Substitutions in a minibinder against a GNAT family N-acetyltransferase

The target is a GNAT family N-acetyltransferase from Microbacteriaceae. Its site combines an exposed strand around E3 to I6, a helix running through T124, S128 and A132, and the arginines R79, R120 and R156. All structures and binding outcomes here are computed predictions, and none has been measured in an assay.

Target sequence: MDEVTIRRASSADARALAVLKRAWSAISSSAADSSAADSSAADPPGAGAAGDVADEFAEDLAAWMHDRAGDVVAVIAERGTRPVGMGWLVAFERVPDVHARARRVGDLQSVFVVAEERGRGVGTAIVSALCAAADERGIPRLTVSSSVRAVTLYERAGFQRRDDVLERRMPGP

Starting binder, 66 residues: MDKITVILKDEDGKTYEREVPRRDLSQLAAEPGLIIRVGDNGRIKLKLSKEEYEKIKKRLDELLKQ

Folding the sequences together gives this model.
């Protein structure tokens, strides 16, 4: 237990990945909820409490991963059996060009390390594993939408800032 | 700084240790079944078959000649 292991995940890891997705959401919700409500129900669902407790999100995630194994790579970081980090590569195909018919791009998503494991290279290992997966699959271009705090992580991995990326959000009512 | 310590270890316990630029780590982690180990001191360990060890060591030697 003196190491964190990083490995490729599959749909069999969906319960562990669901724990991490919920931890990610709880941090985002806590920031959003700080003005509105005390979070007395902030406990994540008890993973493995009965060993077979239904987890609809984990089941949906498993099916989603299974159906997209050719275009999605998940990486999980664990200390012993405890999930402590994750990251995702999502590949998609761009419109064919006159001189390049197969035009895949990859996007890094949901790169996350629990607070107690930050600052010791786990994020670097996750990003490196995702980049290696992209390279193996011949995906020549990766993007990521980064929080301000994580920009250095990606820049150290070789990502470069671009000032010509634009985002449009659908207007609200 | 922008480097991280990488330790390769083969199944016989042979080791190879180098400082590797973080941007080059992806060139070491190409195998789908590879397990990357991160120690509490931030060092990266790769446990490799003999064949993988020689392949990755050669790649590291080439990278670090720059």
């Amino acid at each position: 237990m003196d190491e964190v292991t990083i490995r490729r995940a599959s749909s069999a890891d969906a319960r562990a990945l669901a724990v991490l997705k919920r931890a990610w959401s709880a941090i985002s919700s806590s920031a959003a909820d700080s003005s509105a409500a005390d979070s007395s129900a902030a406990d994540p669902p008890g993973a493995g409490a009965a060993g077979d407790v239904a987890d609809e999100f984990a089941e949906d995630l498993a099916a989603w991963m299974h159906d997209r194994a050719g275009d999605v790579v998940a990486v999980i970081a664990e200390r012993g059996t405890r999930p402590v980090g994750m990251g995702w590569l999502v590949a998609f195909e761009r419109v064919p060009d006159v001189h390049a018919r197969a035009r895949r791009v990859g996007d890094l998503q949901s790169v996350f390390v629990v607070a107690e494991e930050r600052g010791r290279g786990v994020g670097t290992a996750i990003v490196s594993a995702l980049c290696a997966a992209a390279d193996e699959r011949g995906i020549p271009r990766l993007t990521v939408s980064s929080s301000v705090r994580a920009v250095t992580l990606y820049e150290r991995a070789g990502f470069q800032r671009r000032d010509d990326v634009l985002e449009r959000r659908m207007p609200g009512p | 700084m922008d480097k991280i310590t990488v330790i390769l270890k083969d199944e016989d316990g042979k080791t190879y240790e180098r400082e590797v630029p973080r941007r080059d780590l992806s060139q070491l982690a190409a195998e789908p079944g590879l397990i990357i180990r991160v120690g509490d001191n931030g060092r990266i360990k790769l446990k490799l078959s003999k064949e993988e060890y020689e392949k990755i060591k050669k790649r590291l030697d080439e990278l670090l000649k720059q």

Initially, the binder's third strand pairs with the target's strand, with binder I36 and V38 making backbone hydrogen bonds to target I6 and V4. The binder's first helix lies against the target's helices. Each variant is compared with the parent sequence, the best design so far, and its substitutions are carried forward only if it improves on that parent.

The V38K substitution is predicted to compromise affinity severely. In the parent, the binder's strand residue V38 rests against target I6 and G121. The variant cannot be placed reliably, so its contacts are unknown, but a long, charged lysine is plausibly a poor fit for this largely nonpolar spot.

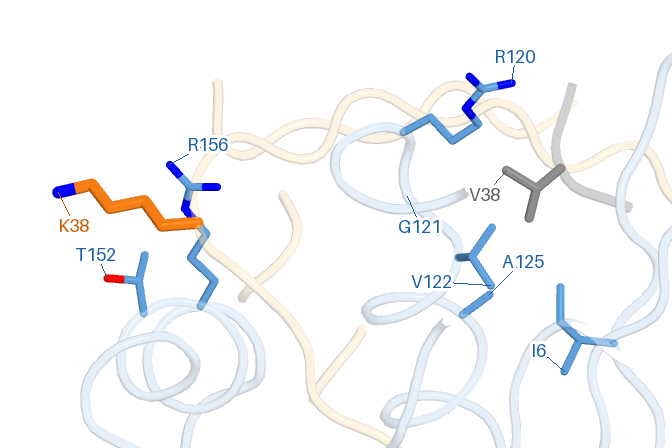
V38K laid onto the parent's pose near target I6, G121 and V122, with the old side chain gray, the new one orange and target residues blue. Only one of the repeated predictions is pictured each time, with dashes for its possible hydrogen bonds; the text follows the consensus of the predictions, so the two can differ.

R37K weakens predicted binding. Lysine at this strand position keeps arginine's contact with target E3 and adds a hydrogen bond to target T5, but binder I35 loses its packing against that same threonine. The new bond may not repay the loss, even though the charge is conserved.

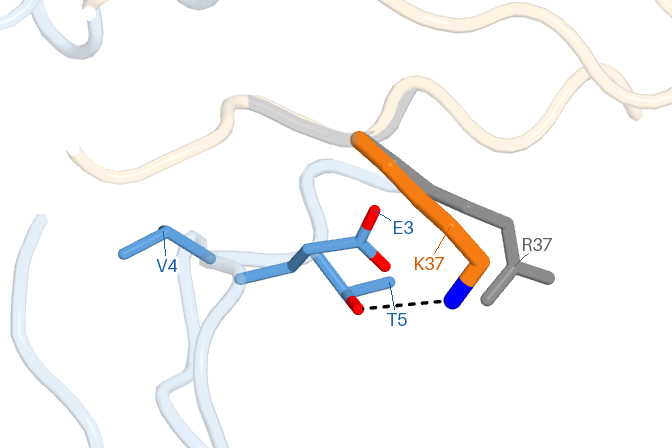
R37K beside target E3, V4 and T5.

For S26A+I36L+D40Y, the prediction is much reduced binding. In the binder's helix, A26 retains serine's contacts with target S128, C131 and A132, and L25 now meets target S128. Binder L36 keeps the strand pairing and reaches target A125. In the binder's loop, however, Y40 only grazes the target where aspartate formed salt bridges with R79 and R120. That loss is a likely cost, although the substitutions are not separated.

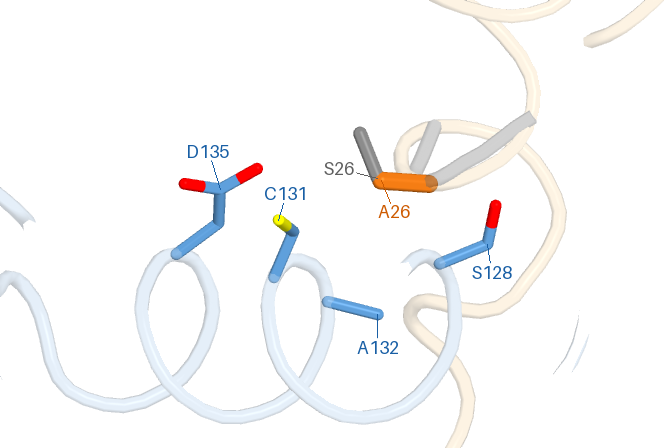
S26A beside target S128, C131 and A132.

The P32V substitution sharply compromises predicted affinity. The binder's loop proline sits against target E136, and with valine no dependable arrangement of the complex emerges. Proline restricts the backbone, so it may hold this loop in a useful shape.

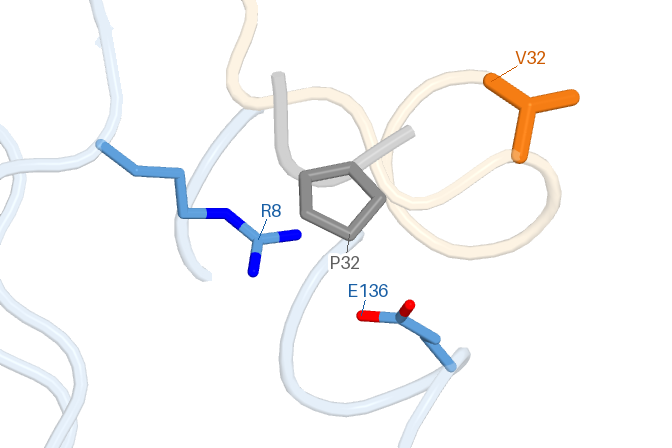
P32V laid onto the parent's pose near target R8 and E136.

S26T+A30K+V38F is predicted to weaken binding greatly, and the binder's position becomes uncertain. Threonine adds a branch against the target's helix, lysine replaces a loop alanine that skims target R8, A132 and E136, and phenylalanine puts a ring beside target I6 and G121. Crowding is possible, but no single substitution can be blamed.

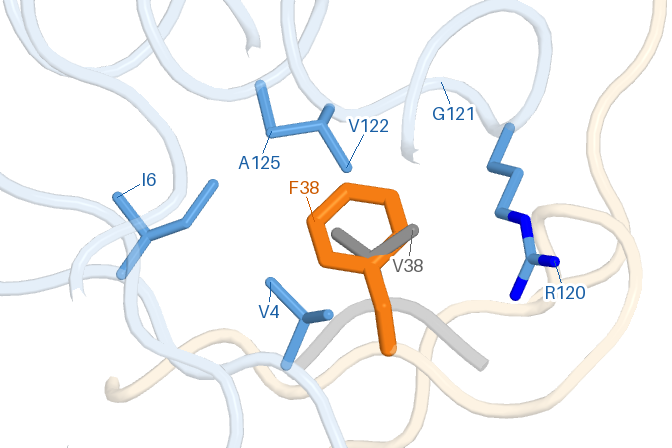
V38F near target I6, G121 and V122.

With V38L, the predicted call is a large reduction in binding. Leucine preserves the nonpolar character of the valine facing target I6 and G121, yet no trustworthy pose results. There are no new contacts to explain why so modest a change costs so much in this parent.

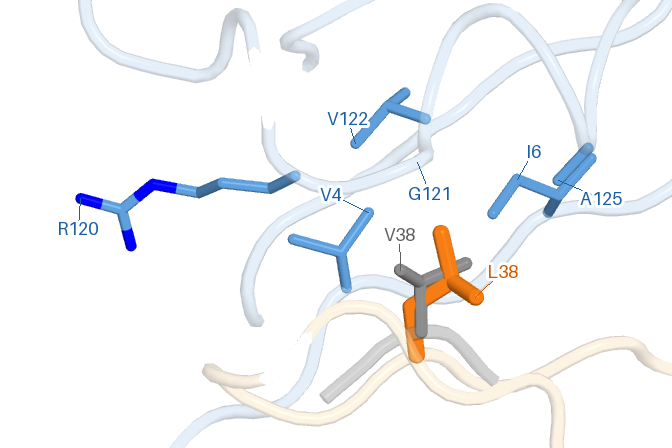
V38L near target V4, I6 and G121.

The A29Q+E31L+R37E combination heavily compromises computed affinity. In the binder's loop, Q29 gains a hydrogen bond to target S128, which binder L25 also contacts, while L31 gives up a faint contact with target R8. Binder E37 places a negative charge beside target E3, and binder D40 loses its salt bridge to target R79. Repulsion along the strand is a reasonable suspect, though not an isolated one.

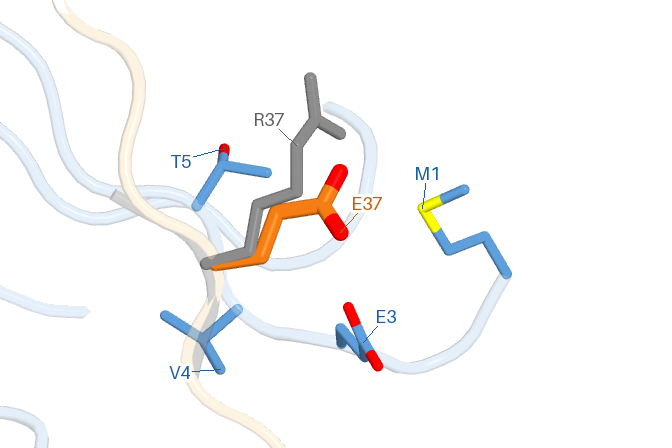
R37E beside target E3, V4 and T5.

R23K+A30I+D40I weakens modelled binding by a wide margin. Binder K23 keeps the backbone hydrogen bond to target R156 but loses arginine's contact with target A157. Binder I30 stays peripheral, and L25 again meets target S128. Binder I40 touches target D2 but cannot bond to the target's R79 and R120, so the loss of a polar partner for them may contribute.

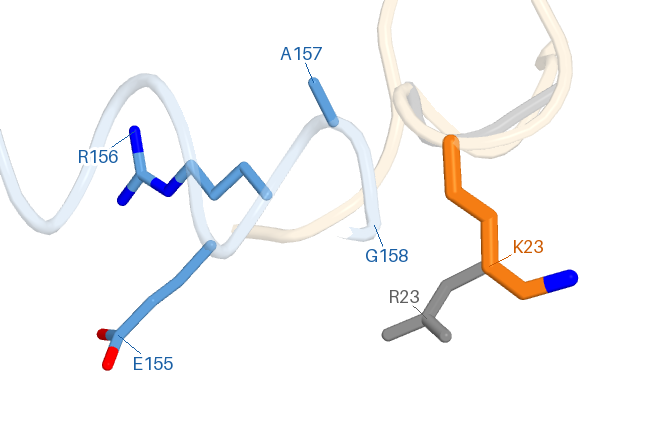
R23K near target R156 and A157.

For P21K+R22I+D40N, the prediction is enhanced binding. Binder position 21 has no lasting target contact before or after. In the helix, I22 still lies against target T124 and R156, giving up a hydrogen bond to T124 but removing a positive charge near R156. Binder N40 replaces the salt bridges to target R79 and R120 with hydrogen bonds, and L25 meets target S128. Relief of repulsion could explain the gain, but the credit belongs to the set, which becomes the parent sequence.

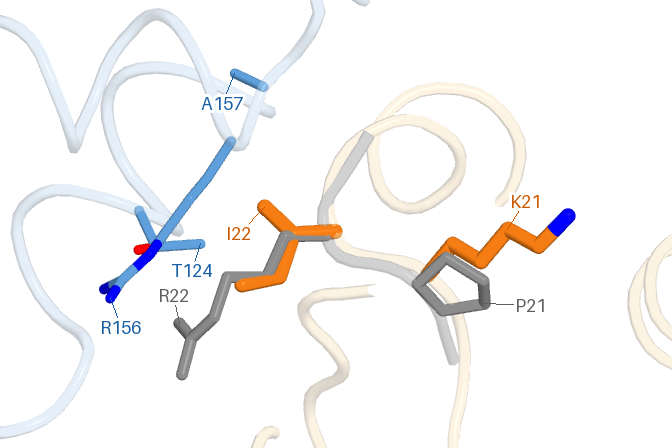
R22I and P21K, with target T124, R156 and A157.

The S26I substitution is predicted to compromise affinity. Isoleucine keeps serine's contacts and extends to target A157, while binder I22 and I36 also gain packing. However, binder R23 loses both its backbone bond to target R156 and its contact with A157, and binder I35 leaves target T5. The larger side chain seems to shift the helix out of its seat.

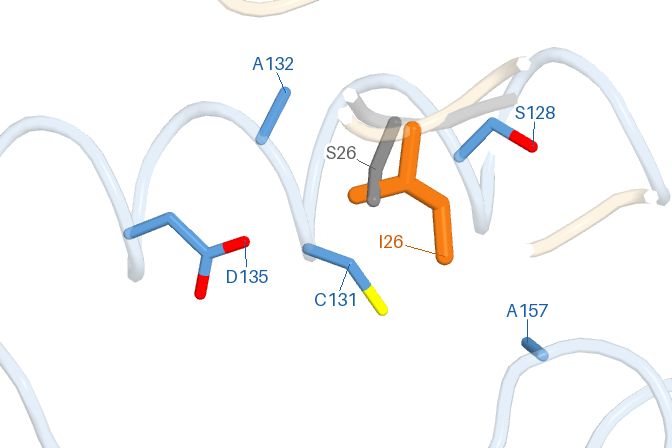
S26I beside target S128, C131, A132 and A157.

M1S strengthens predicted binding. The binder's N-terminal methionine has no persistent contact with the target, whereas serine makes a backbone hydrogen bond to target R156. A smaller residue may let the terminus approach more closely. S1 joins the parent sequence.

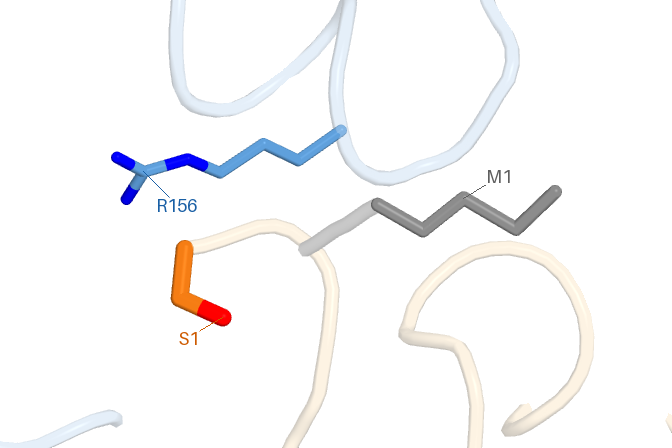
M1S near target R156, with the old binder laid onto the new pose.

With S1H+R23V+A29S, the predicted call is far weaker binding, and the complex has no reliable geometry. In the parent, binder S1 and R23 both bond to target R156, while A29 only brushes target A132. Disturbing the R156 region may be the trouble, but the individual effects are unknown.

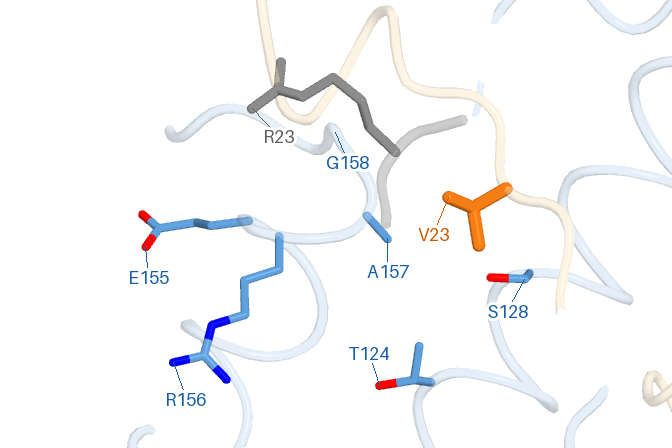
R23V laid onto the parent's pose near target R156 and A157.

The I22E+I36W+G39Y combination compromises predicted affinity. Binder E22 stays against target T124 and R156 without forming a salt bridge. On the binder's strand, W36 reaches target S128 and A129, and Y39 meets target D2 and E3. Meanwhile, binder S1, S26 and K45 lose their links to target R156, S128 and E3, respectively. The rings may gain their contacts by displacing existing ones.

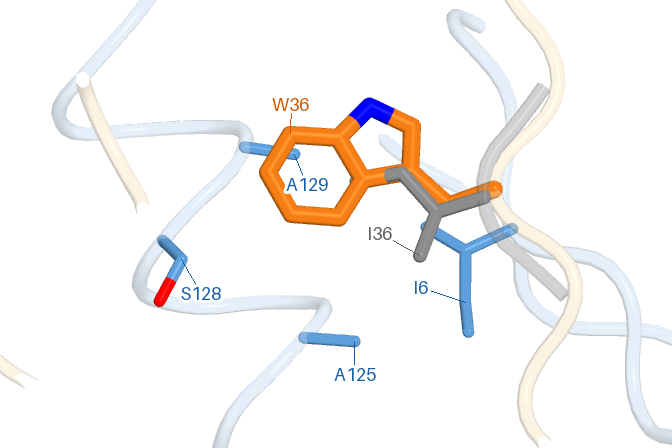
I36W near target I6, S128 and A129.

G39L leaves predicted binding essentially unchanged. Like glycine, leucine at this strand position only skirts target D2, E3 and R120, charged neighbors that offer it little to grip. The parent keeps G39.

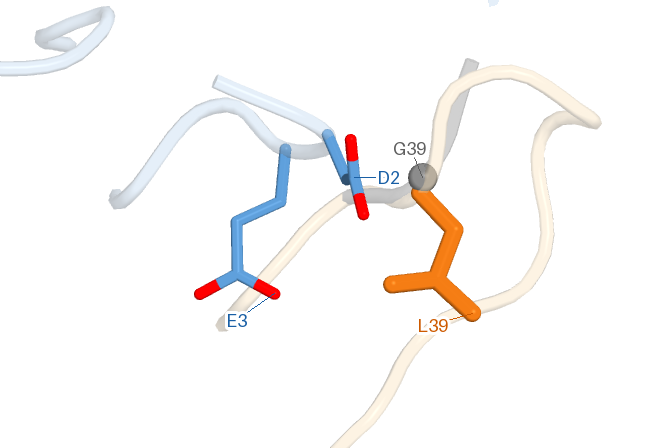
G39L near target D2 and E3.

For I56V, the prediction is no real change in binding. This position in the binder's second helix makes no sustained target contact with either residue, so losing a methyl group probably matters little. I56 stays.

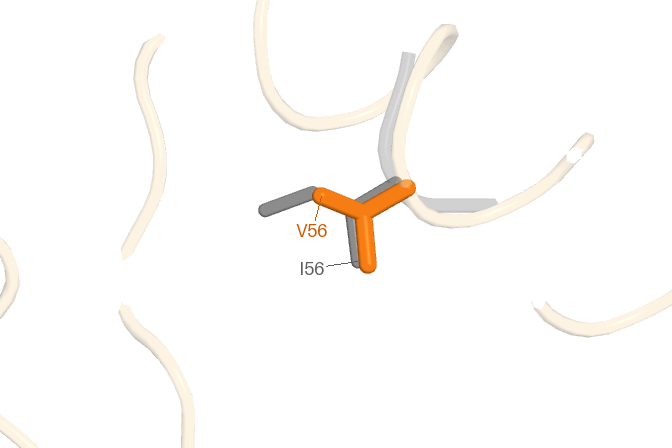
I56V, with no target residue close enough to be drawn.

The A29L substitution is predicted to boost affinity. Alanine in this binder loop hardly reaches target A132, while leucine settles against target S128. Target I6 also trades its side-chain contact with binder V38 for one with I36. Leucine probably fills spare room along the target's helix, and it enters the parent sequence.

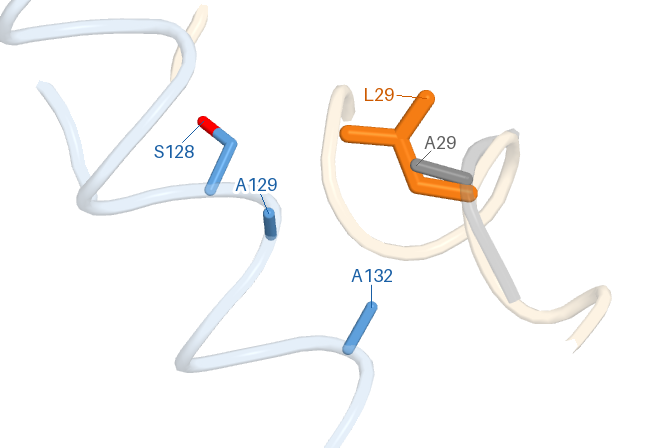
A29L beside target S128, A129 and A132.

V38L, made in this newer parent, leaves modelled binding about the same. Leucine keeps valine's backbone bond to target V4 and its contacts with G121 and V122, and also reaches target I6. The same substitution was very costly in the starting design, so its effect appears to depend on the surrounding sequence, for reasons the contacts do not settle. V38 is retained.

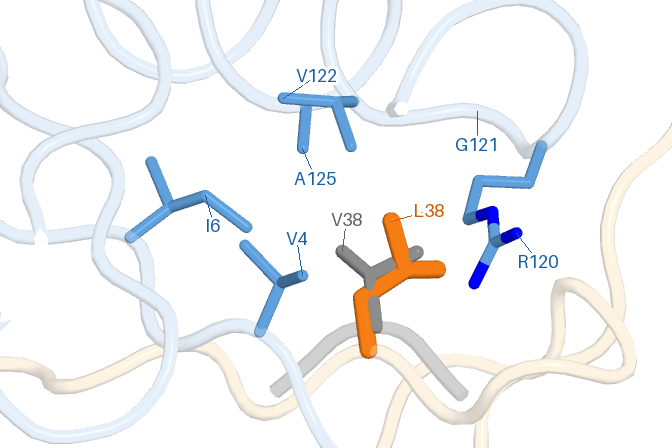
V38L near target I6, G121 and V122.

With E31W, the predicted call is little change in binding. The binder's loop glutamate makes no regular contact, whereas tryptophan spreads over target R8, A129, A132, A133 and E136 and hydrogen-bonds to the A129 backbone. The contacts do not explain why this brings no gain, a reminder that a larger interface need not be a better one. E31 stays.

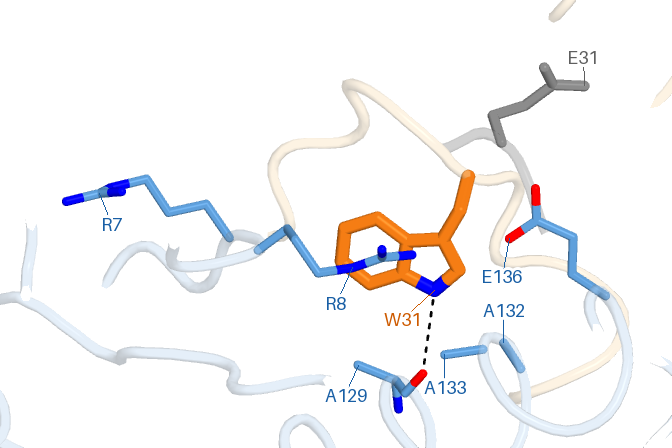
E31W near target R8, A129, A132 and E136.

The I35V substitution spares predicted affinity. Both branched side chains lean on target T5 from the binder's loop, suggesting that isoleucine's extra methyl group is dispensable. The parent keeps I35.

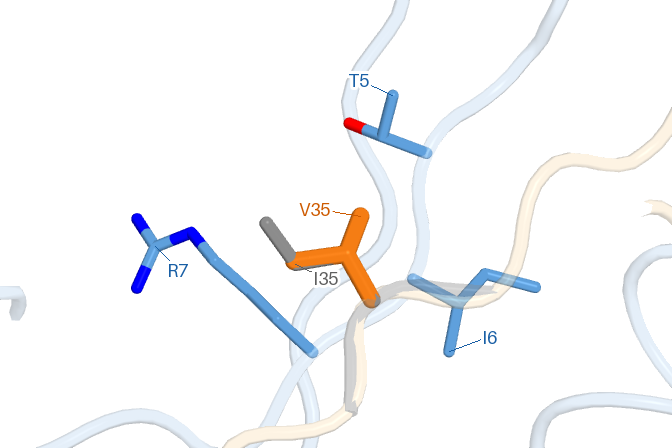
I35V beside target T5, I6 and R7.

The best design overall carries M1S+P21K+R22I+A29L+D40N. It is predicted to bind far better than the starting design, and its interface is modelled with confidence.

Final binder: SDKITVILKDEDGKTYEREVKIRDLSQLLAEPGLIIRVGNNGRIKLKLSKEEYEKIKKRLDELLKQ

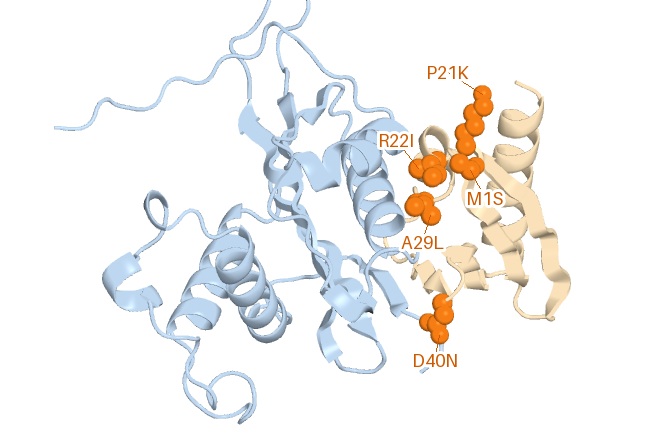
The final complex, with the target pale blue, the binder pale orange and side chains that differ from the start as orange spheres.

The predictions favor a binder that preserves the strand pairing, through I36 and V38, with target I6 and V4. Valine is the dependable choice at binder position 38, with leucine tolerated only in the later parent. Nearby, they favor isoleucine or valine at 35 against target T5, and the positive R37 and K45 beside target E3. Binder position 40 seems to need a polar partner for target R79 and R120, with asparagine in the best design.

Against the target's helices, the predictions favor nonpolar I22 beside target T124 and R156, although that substitution was never tested alone. They also favor R23 with its backbone bond to target R156, a small serine at 26, and L25 and L29 against target S128. Proline suits position 32. Serine is preferred to methionine at position 1, though its bond to target R156 is not a steady feature of the final interface.

The changes to avoid on predicted grounds are lysine at binder 37 or 38, isoleucine at 26 and valine at 32. Evidence from combined substitutions also argues, less firmly, against a negative charge facing target E3, hydrophobic residues at binder 40, and bulky rings along the paired strand.